# Tuning a nanobody against a FeoC domain protein

The site on this target, an HTH-type FeoC domain-containing transcriptional regulator from Gammaproteobacteria, posed a problem of mixed chemistry. Helical leucines and a terminal methionine lay among acidic and basic side chains, so a binder had to cover greasy surface without burying unpaired charges.

Target sequence: MASLLDLKKFIAEKKVVNLSLLLQTFQTNKEEIVAILDLLIRKGCVKKCIKTPACATRCFKCQPESFALYQWIEPVTRT

Starting nanobody (VHH): EVQLVESGGGLVQAGGSLRLSCVASGITVEDSLLAWYRQPPGNERDWVATIYEDLTYYADSVKGRFTVSRDNAKNTLYLQMNSLEPEDTATYYCWDNFRNIWGQGTLVTVSS

Here is the predicted structure of the unmutated complex.
């Protein structure tokens, strides 16, 4: 099972994670982790980023080795 | 003490429908992150559906056939299962994600 609070804490500590790291760490169903990540994104705790690998030629039609990254959003310290 | 109690399981023919209930105590289902899991005989538990606030999520294998919902006045989580298949045969559990609390399960058997 994918605990929202455990995922949230883990991502907060690591700052940036990918799905593979989360699956290895929590050893749970991929579909559920994706659902919990969507919840964290909607709550403004995490954002999904696409990191484009650097192509040596900057290929125009390269299907980049874009890896979805999940980045922690630091809470606003002023309320 | 937090408790989750499932009910509504039974024997149903393929193509049929069944509604599962999960009555909660010690928590408020309205404010909780709740899920349904199922464990087919001799297999690992599989995620089925999750509900939080107005958001619902489903495993691809049940999408379009199962609906998760809740009744806040009765503090109860529901799973409406339609178009049941023999592969849906399992013990169904409700789970409180925030507290890591499971119900005892209710058995659903789908005959062909």
């Amino acid at each position: 099972m994918a605990s929202l609070l455990d995922l949230k804490k883990f991502i907060a500590e690591k700052k940036v994670v990918n799905l593979s790291l989360l699956l290895q760490t929590f050893q749970t169903n991929k579909e559920e982790i994706v659902a919990i990540l969507d919840l964290l994104i909607r709550k403004g705790c995490v954002k999904k980023c696409i990191k484009t690998p650097a192509c040596a030629t900057r290929c125009f039609k390269c299907q980049p080795e874009s890896f979805a990254l999940y980045q922690w959003i630091e809470p606003v310290t002023r309320t | 003490e937090v408790q989750l109690v499932e009910s509504g399981g039974g024997l149903v023919q393929a193509g049929g429908s069944l509604r599962l209930s999960c009555v909660a105590s010690g928590i408020t289902v309205e404010d909780s992150l709740l899920a349904w899991y199922r464990q087919p005989p001799g297999n690992e538990r599989d995620w089925v559906a999750t509900i939080y606030e107005d958001l619902t999520y489903y495993a691809d294998s049940v999408k379009g056939r199962f609906t998760v919902s809740r009744d806040n006045a009765k503090n109860t989580l529901y799973l409406q299962m339609n178009s049941l298949e023999p592969e849906d045969t399992a013990t169904y559990y409700c789970w409180d994600n925030f507290r890591n609390i499971w119900g005892q399960g209710t058995l659903v058997t789908v005959s062909s």

Numbering runs sequentially along each chain rather than following an antibody scheme. All structures and outcomes below were computed, and none was confirmed by experiment.

At the start, the nanobody's CDR3 met the target's N-terminus, CDR2 lay along the helix carrying target A35, D38 and L39, and CDR1 reached target L4 and L39. Framework residues covered target M1 and the region around E32. Every mutation was in the nanobody and was made on the running best, initially this starting design.

## L55D + N97T

L55D + N97T underperformed the start by a wide margin in silico, with no reliable binding pose. In CDR2, L55 had packed against target L39 and R42. In CDR3, N97 had hydrogen-bonded to the backbone of target A2 and L4 and rested on S3. Aspartate may have been unwelcome near target D38, or threonine too short for those bonds, but the pair did not separate these possibilities.

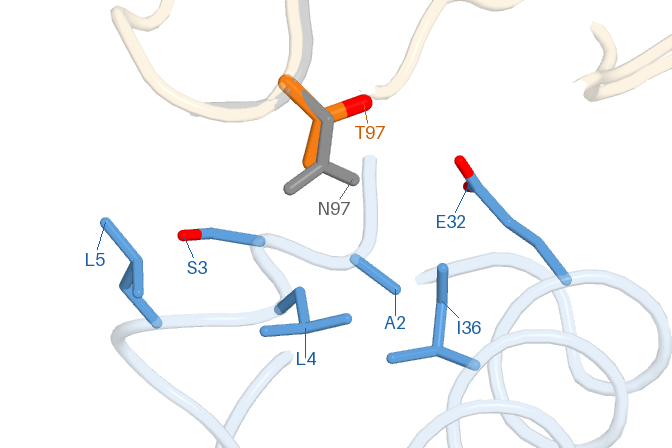
N97T overlaid on the earlier pose near target A2, S3 and L4, with the old side chain gray, the new one orange and target residues blue. The close-ups each come from a single predicted structure, whose polar contacts are dashed; a bond that most other predictions lack is treated as absent in the text.

## Y52T + F98W

The predicted effect of Y52T + F98W was strongly negative. Y52 in CDR2 had lain against target L39 and K43, and F98 in CDR3 against target L4 and L5. Shrinking one aromatic and enlarging the other could have opened a gap and crowded the leucines, though the complex was too uncertain to show either.

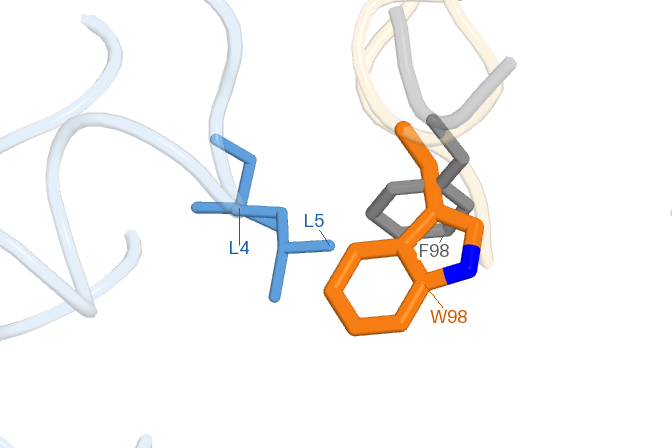
F98W beside target L4 and L5.

## L33F

L33F alone fell far below the running best in silico. This CDR1 leucine had touched both target L4 and L39, bridging the two parts of the site, and the mutant could not be placed confidently. Phenylalanine is also hydrophobic, so its larger, rigid ring was the likely problem.

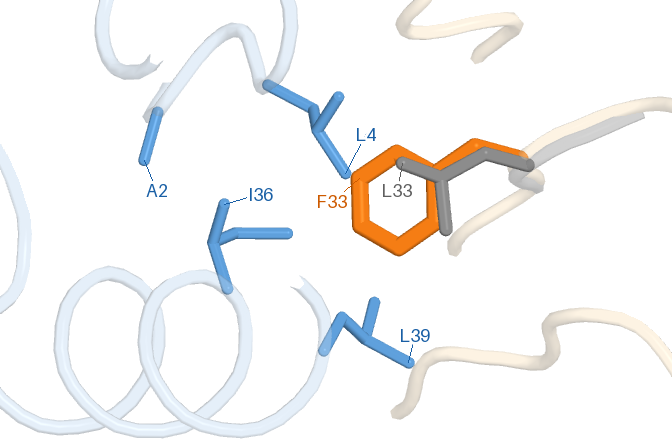
L33F on the earlier pose, with target L4, I36 and L39.

## L33I + Y57I

With L33I + Y57I, the predicted effect was sharply negative and the docking became uncertain. Isoleucine kept the volume of L33 but moved its branch toward the backbone. In CDR2, Y57 had covered target A35, D38 and L39 and hydrogen-bonded to D38, a bond no isoleucine side chain can make. Either change could have been responsible.

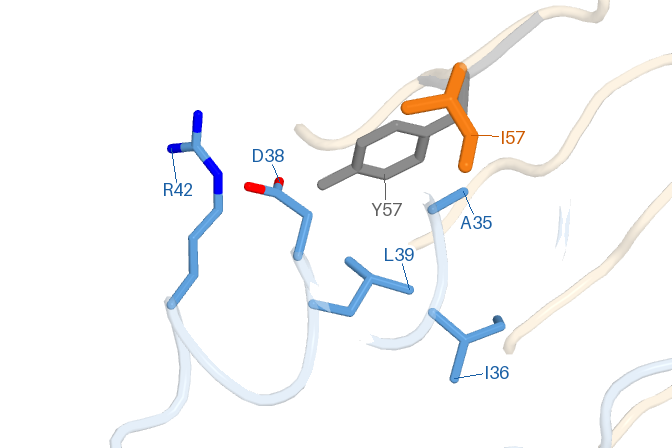
Y57I on the earlier pose, facing target A35, D38 and L39.

## L55G + N97D

L55G + N97D heavily underperformed in silico, yielding no dependable complex. Glycine removed the side chain that had met target L39 and R42. Aspartate kept the shape of N97 but exchanged its hydrogen-bond donor for a negative charge, which might have mismatched the backbone of target A2 and L4. Their separate costs remained unknown.

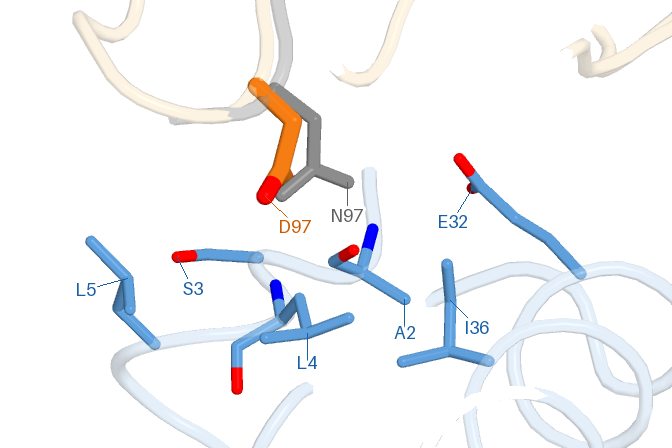
N97D on the earlier pose, near target A2, S3 and L4.

## W95T

On its own, W95T had a large negative predicted effect. The CDR3 tryptophan had packed against target M1 and A2, and without it no convincing pose emerged. A broad indole makes a good surface for a flexible methionine, and threonine probably offered too little to replace it.

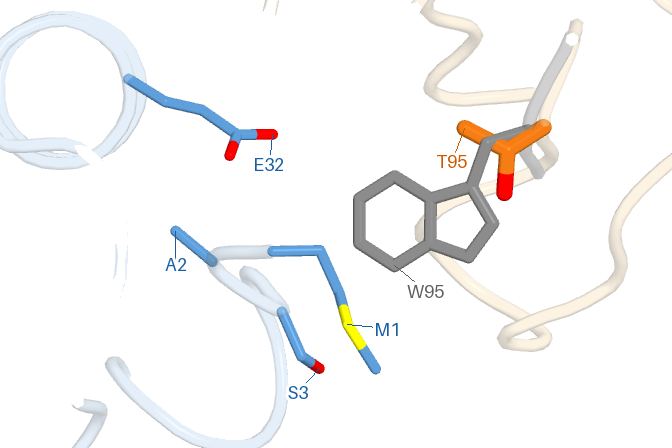
W95T on the earlier pose, beside target M1 and A2.

## L55Y

L55Y performed about the same as the running best in silico and was not kept. Tyrosine packed against target L39 and R42, just as leucine had. The position evidently had room for a ring, but the extra bulk and hydroxyl found no new partner.

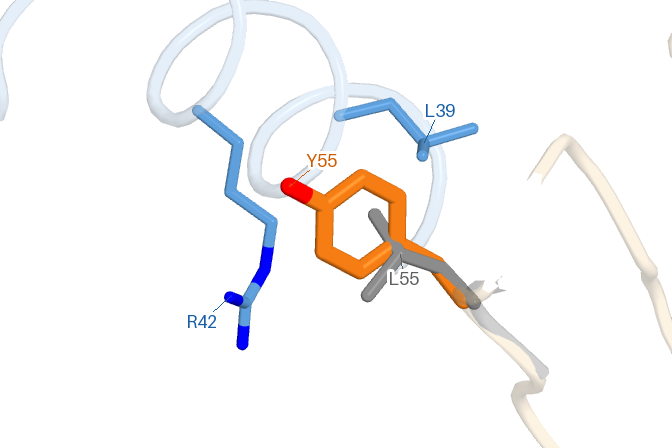
L55Y against target L39 and R42.

## T50K + Y57E

The predicted effect of T50K + Y57E was strongly negative, and no trustworthy pose remained. T50 in CDR2 had only grazed target E32. Lysine might have paired with that glutamate, but it also needed more space. Meanwhile, glutamate at 57 put an acid where tyrosine had bonded to target D38, so repulsion could have masked any benefit.

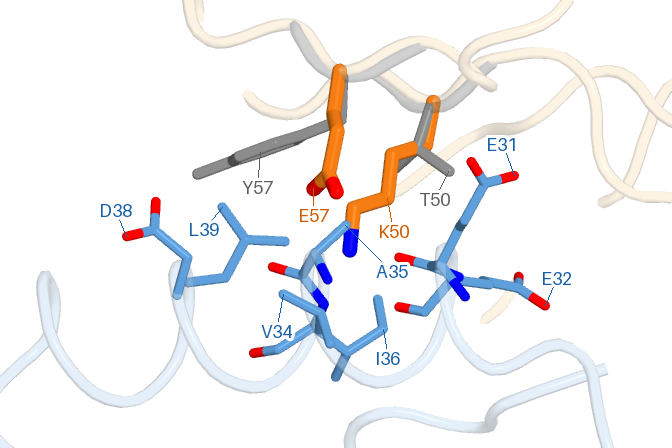
T50K + Y57E on the earlier pose, with target E32, A35, D38 and L39.

## Y57K

Y57K also underperformed badly in silico. Lysine could in principle have formed a salt bridge with target D38, yet no well-defined complex was predicted. A complementary charge apparently could not replace a flat ring that lay across target A35 and L39 while presenting a hydroxyl to the aspartate.

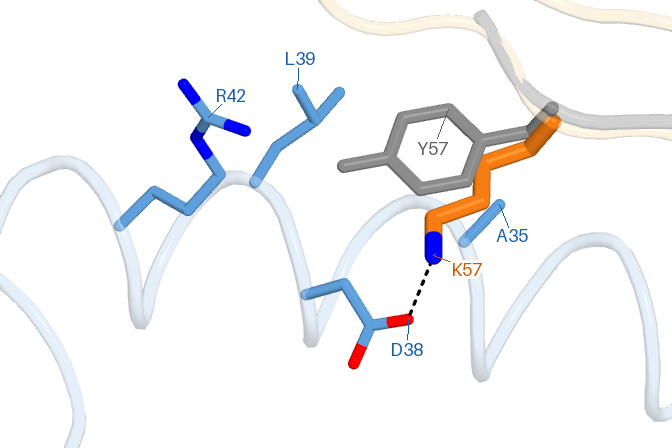
Y57K near target A35, D38, L39 and R42.

## A59Y + N97Y

For A59Y + N97Y, the predicted effect was large and negative. A59 in CDR2 had made only glancing contact with target E31, whereas N97 had sat close against the target's N-terminal backbone. Either new ring might have been too bulky, and the amide's hydrogen bonds were given up too. The pose was too doubtful to assign a cause.

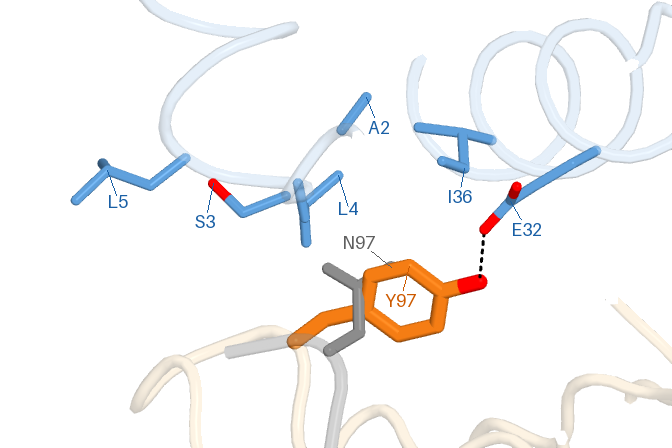
N97Y beside target A2, S3, L4 and L5.

## Y57V

Y57V ranked far beneath the running best in silico and lacked a credible binding mode. Valine retained hydrophobic character, but it probably could not span target A35 to L39, and it had no hydroxyl for target D38.

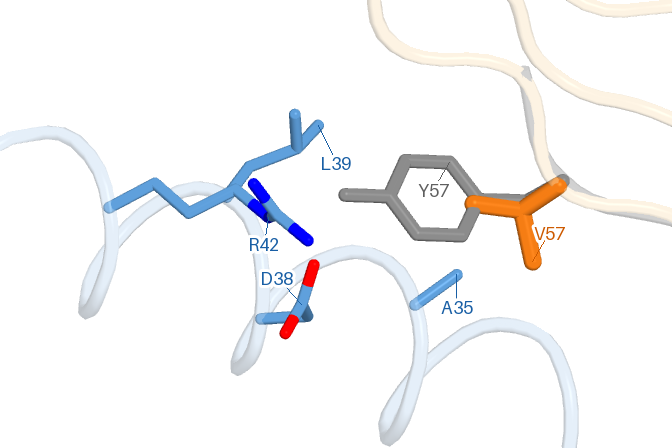
Y57V on the earlier pose, opposite target A35, D38 and L39.

## Y52E + N100S

Y52E + N100S substantially underperformed in silico, leaving the complex unresolved. Glutamate might have attracted target K43, but it removed the ring that had also covered target L39. N100 in CDR3 had merely brushed target M1. That made Y52E the likelier cause, although neither mutation was tested alone.

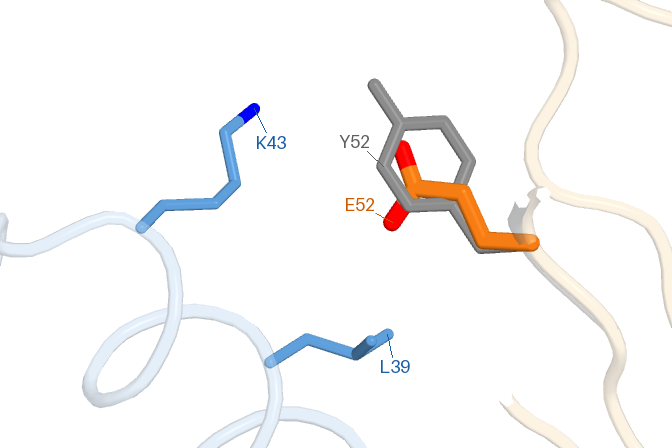
Y52E on the earlier pose, next to target L39 and K43.

## S32A

S32A outperformed the starting design in silico and became the running best. Neither serine nor alanine at this CDR1 position made steady contact with the target, and elsewhere the nanobody's F98 lost its packing on target L5. The contacts therefore did not explain the gain. An effect on the loop holding neighbouring L33 was conceivable, but unproven.

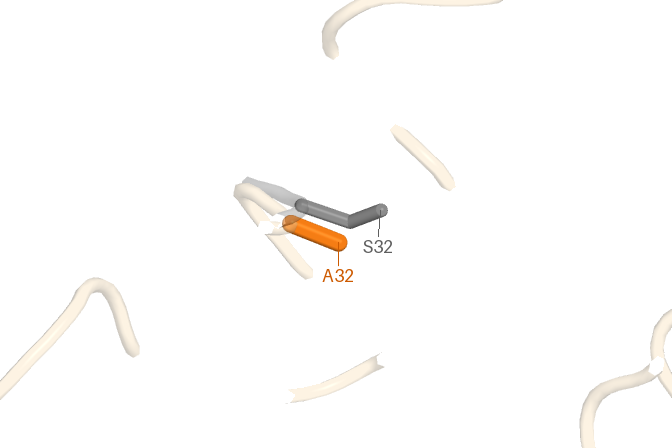
S32A, with no target residue close enough to be drawn.

## W95L + N97M

Added to the S32A design, W95L + N97M had a strongly negative predicted effect. W95 had packed on target M1, and N97 had still bonded to the backbone of target A2 and L4. The replacements were both hydrophobic, but supplied neither a broad ring nor an amide. Losing one or both may explain why the nanobody no longer docked convincingly.

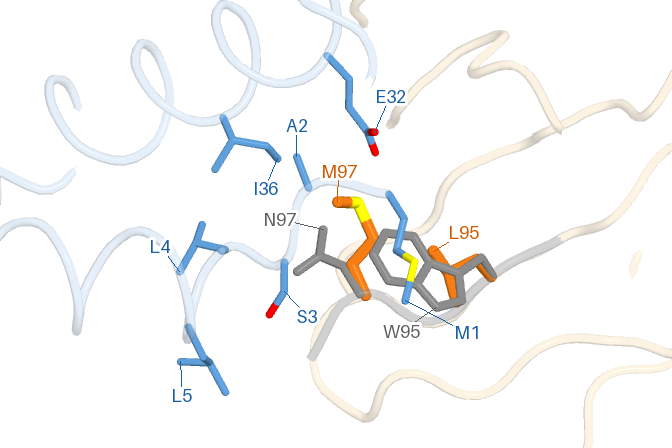
W95L + N97M on the earlier pose, around target M1, A2, S3 and L4.

## Y57L

In silico, Y57L greatly underperformed the running best, again without a reliable pose. Leucine has more reach than valine, but it still lacked the flat face for target A35 and L39 and the hydrogen bond to D38. With the lysine and valine results, this suggested that neither charge nor hydrophobicity alone was enough here.

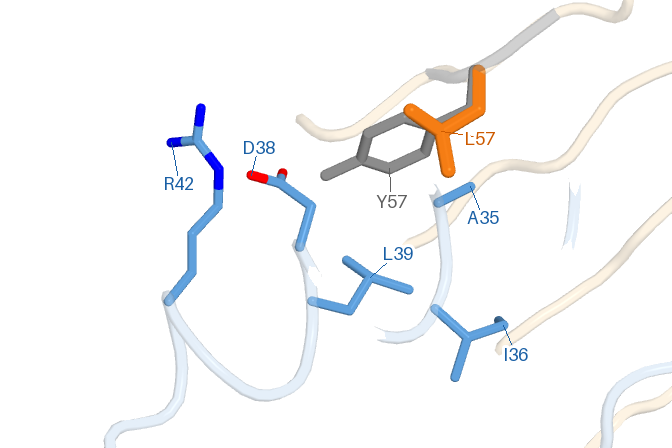
Y57L on the earlier pose, with target A35, D38 and L39.

## Y57W + N97F

The predicted effect of Y57W + N97F was steeply negative. Tryptophan kept an aromatic surface for target A35 and L39, though with a different size and donor geometry toward D38. Phenylalanine could not reproduce the amide's bonds to the target backbone. With both changed and the pose uncertain, tryptophan's own suitability stayed open.

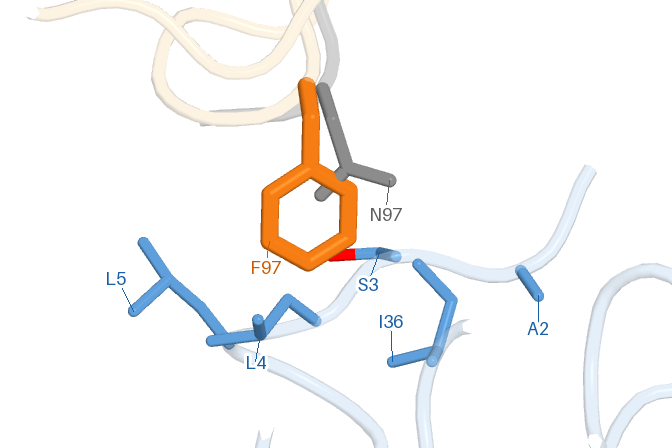
N97F on the earlier pose, near target A2, S3 and L4.

## E53G + L55R

E53G + L55R outperformed the S32A design in silico and became the running best, carrying all three mutations forward. R55 kept the packing on target L39 and R42 and added a salt bridge to target D38, despite lying near the like charge of R42. Arginine plausibly suited this spot because its aliphatic stem could stand in for leucine while its tip reached the acid.

Position 53 in CDR2 made no steady target contact before or after. Removing its charge or loosening the loop could still have helped, so the gain belonged to the pair.

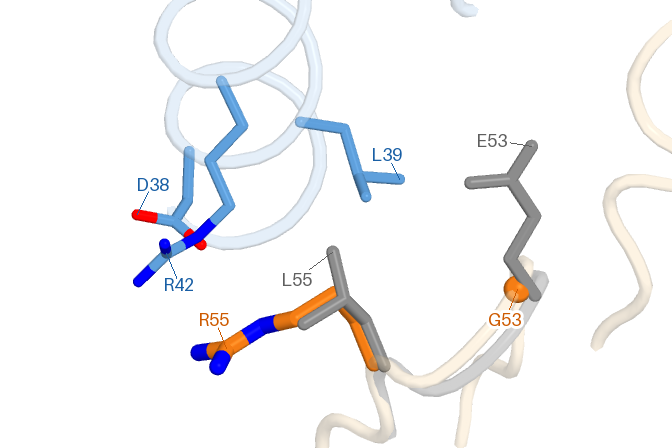
E53G + L55R with target D38, L39 and R42.

## L33D

L33D underperformed the new running best by a large margin in silico. L33 had packed on target L4 in that design, and the aspartate version had no dependable pose. Putting a carboxylate against a leucine probably cost both hydrophobic contact and hydration. Together with L33F, this pointed to a need for the right size as well as nonpolar character.

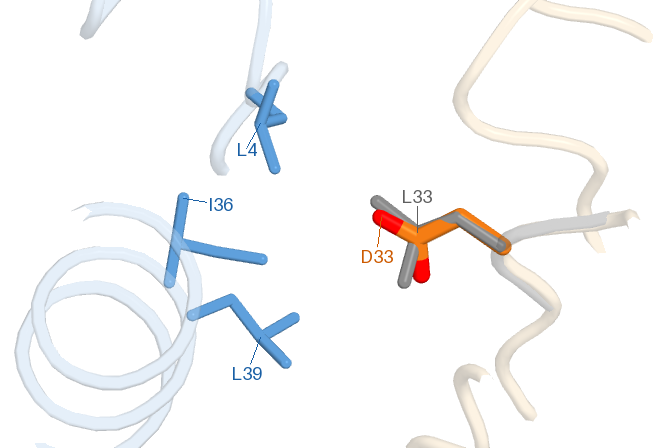
L33D on the earlier pose, near target L4, I36 and L39.

## R55P + Y57Q

R55P + Y57Q had a severely negative predicted effect, with no confidently placed complex. Proline removed the salt bridge to target D38 and may have distorted CDR2. Glutamine could still donate a hydrogen bond, but lacked the ring that had covered target A35 and L39. Both side chains that had bonded to target D38 were replaced at once, so their contributions could not be separated.

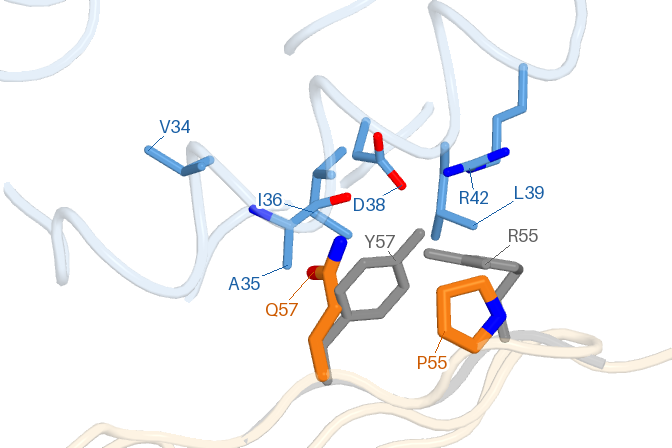
R55P + Y57Q on the earlier pose, with target A35, D38, L39 and R42.

## The final design and what the target wants

The best design overall was S32A + E53G + L55R. It far outperformed the start in silico, although its predicted interface was only moderately confident.

Final sequence: EVQLVESGGGLVQAGGSLRLSCVASGITVEDALLAWYRQPPGNERDWVATIYGDRTYYADSVKGRFTVSRDNAKNTLYLQMNSLEPEDTATYYCWDNFRNIWGQGTLVTVSS

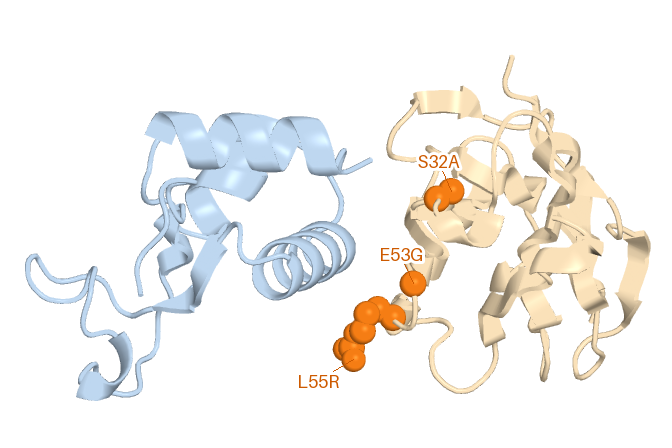
The final complex, with the target pale blue, the nanobody pale orange and side chains that differ from the start as orange spheres.

The predictions favored keeping the nanobody's Y57 across target A35, D38 and L39, a nonpolar residue of leucine's shape at 33 against target L4, and the broad ring of W95 on target M1. Single mutations supported each of these. They also favored retaining the N97 amide at the target backbone, Y52 on target L39 and F98 on target L4 and L5, although those were only changed in pairs. Framework Y37, W47, D60 and W102 completed the modelled interface around target M1, N29, E31, E32 and A35, but were never varied.

Nanobody position 55 offered room for change. The predictions favored a sizeable side chain able to pack on target L39 and R42, with arginine also reaching D38 in the best design, alongside A32 and G53 outside the contact surface. They argued against shrinking the contact aromatics, putting a ring or an acid at 33, or trading the packing of Y57 for a charge alone.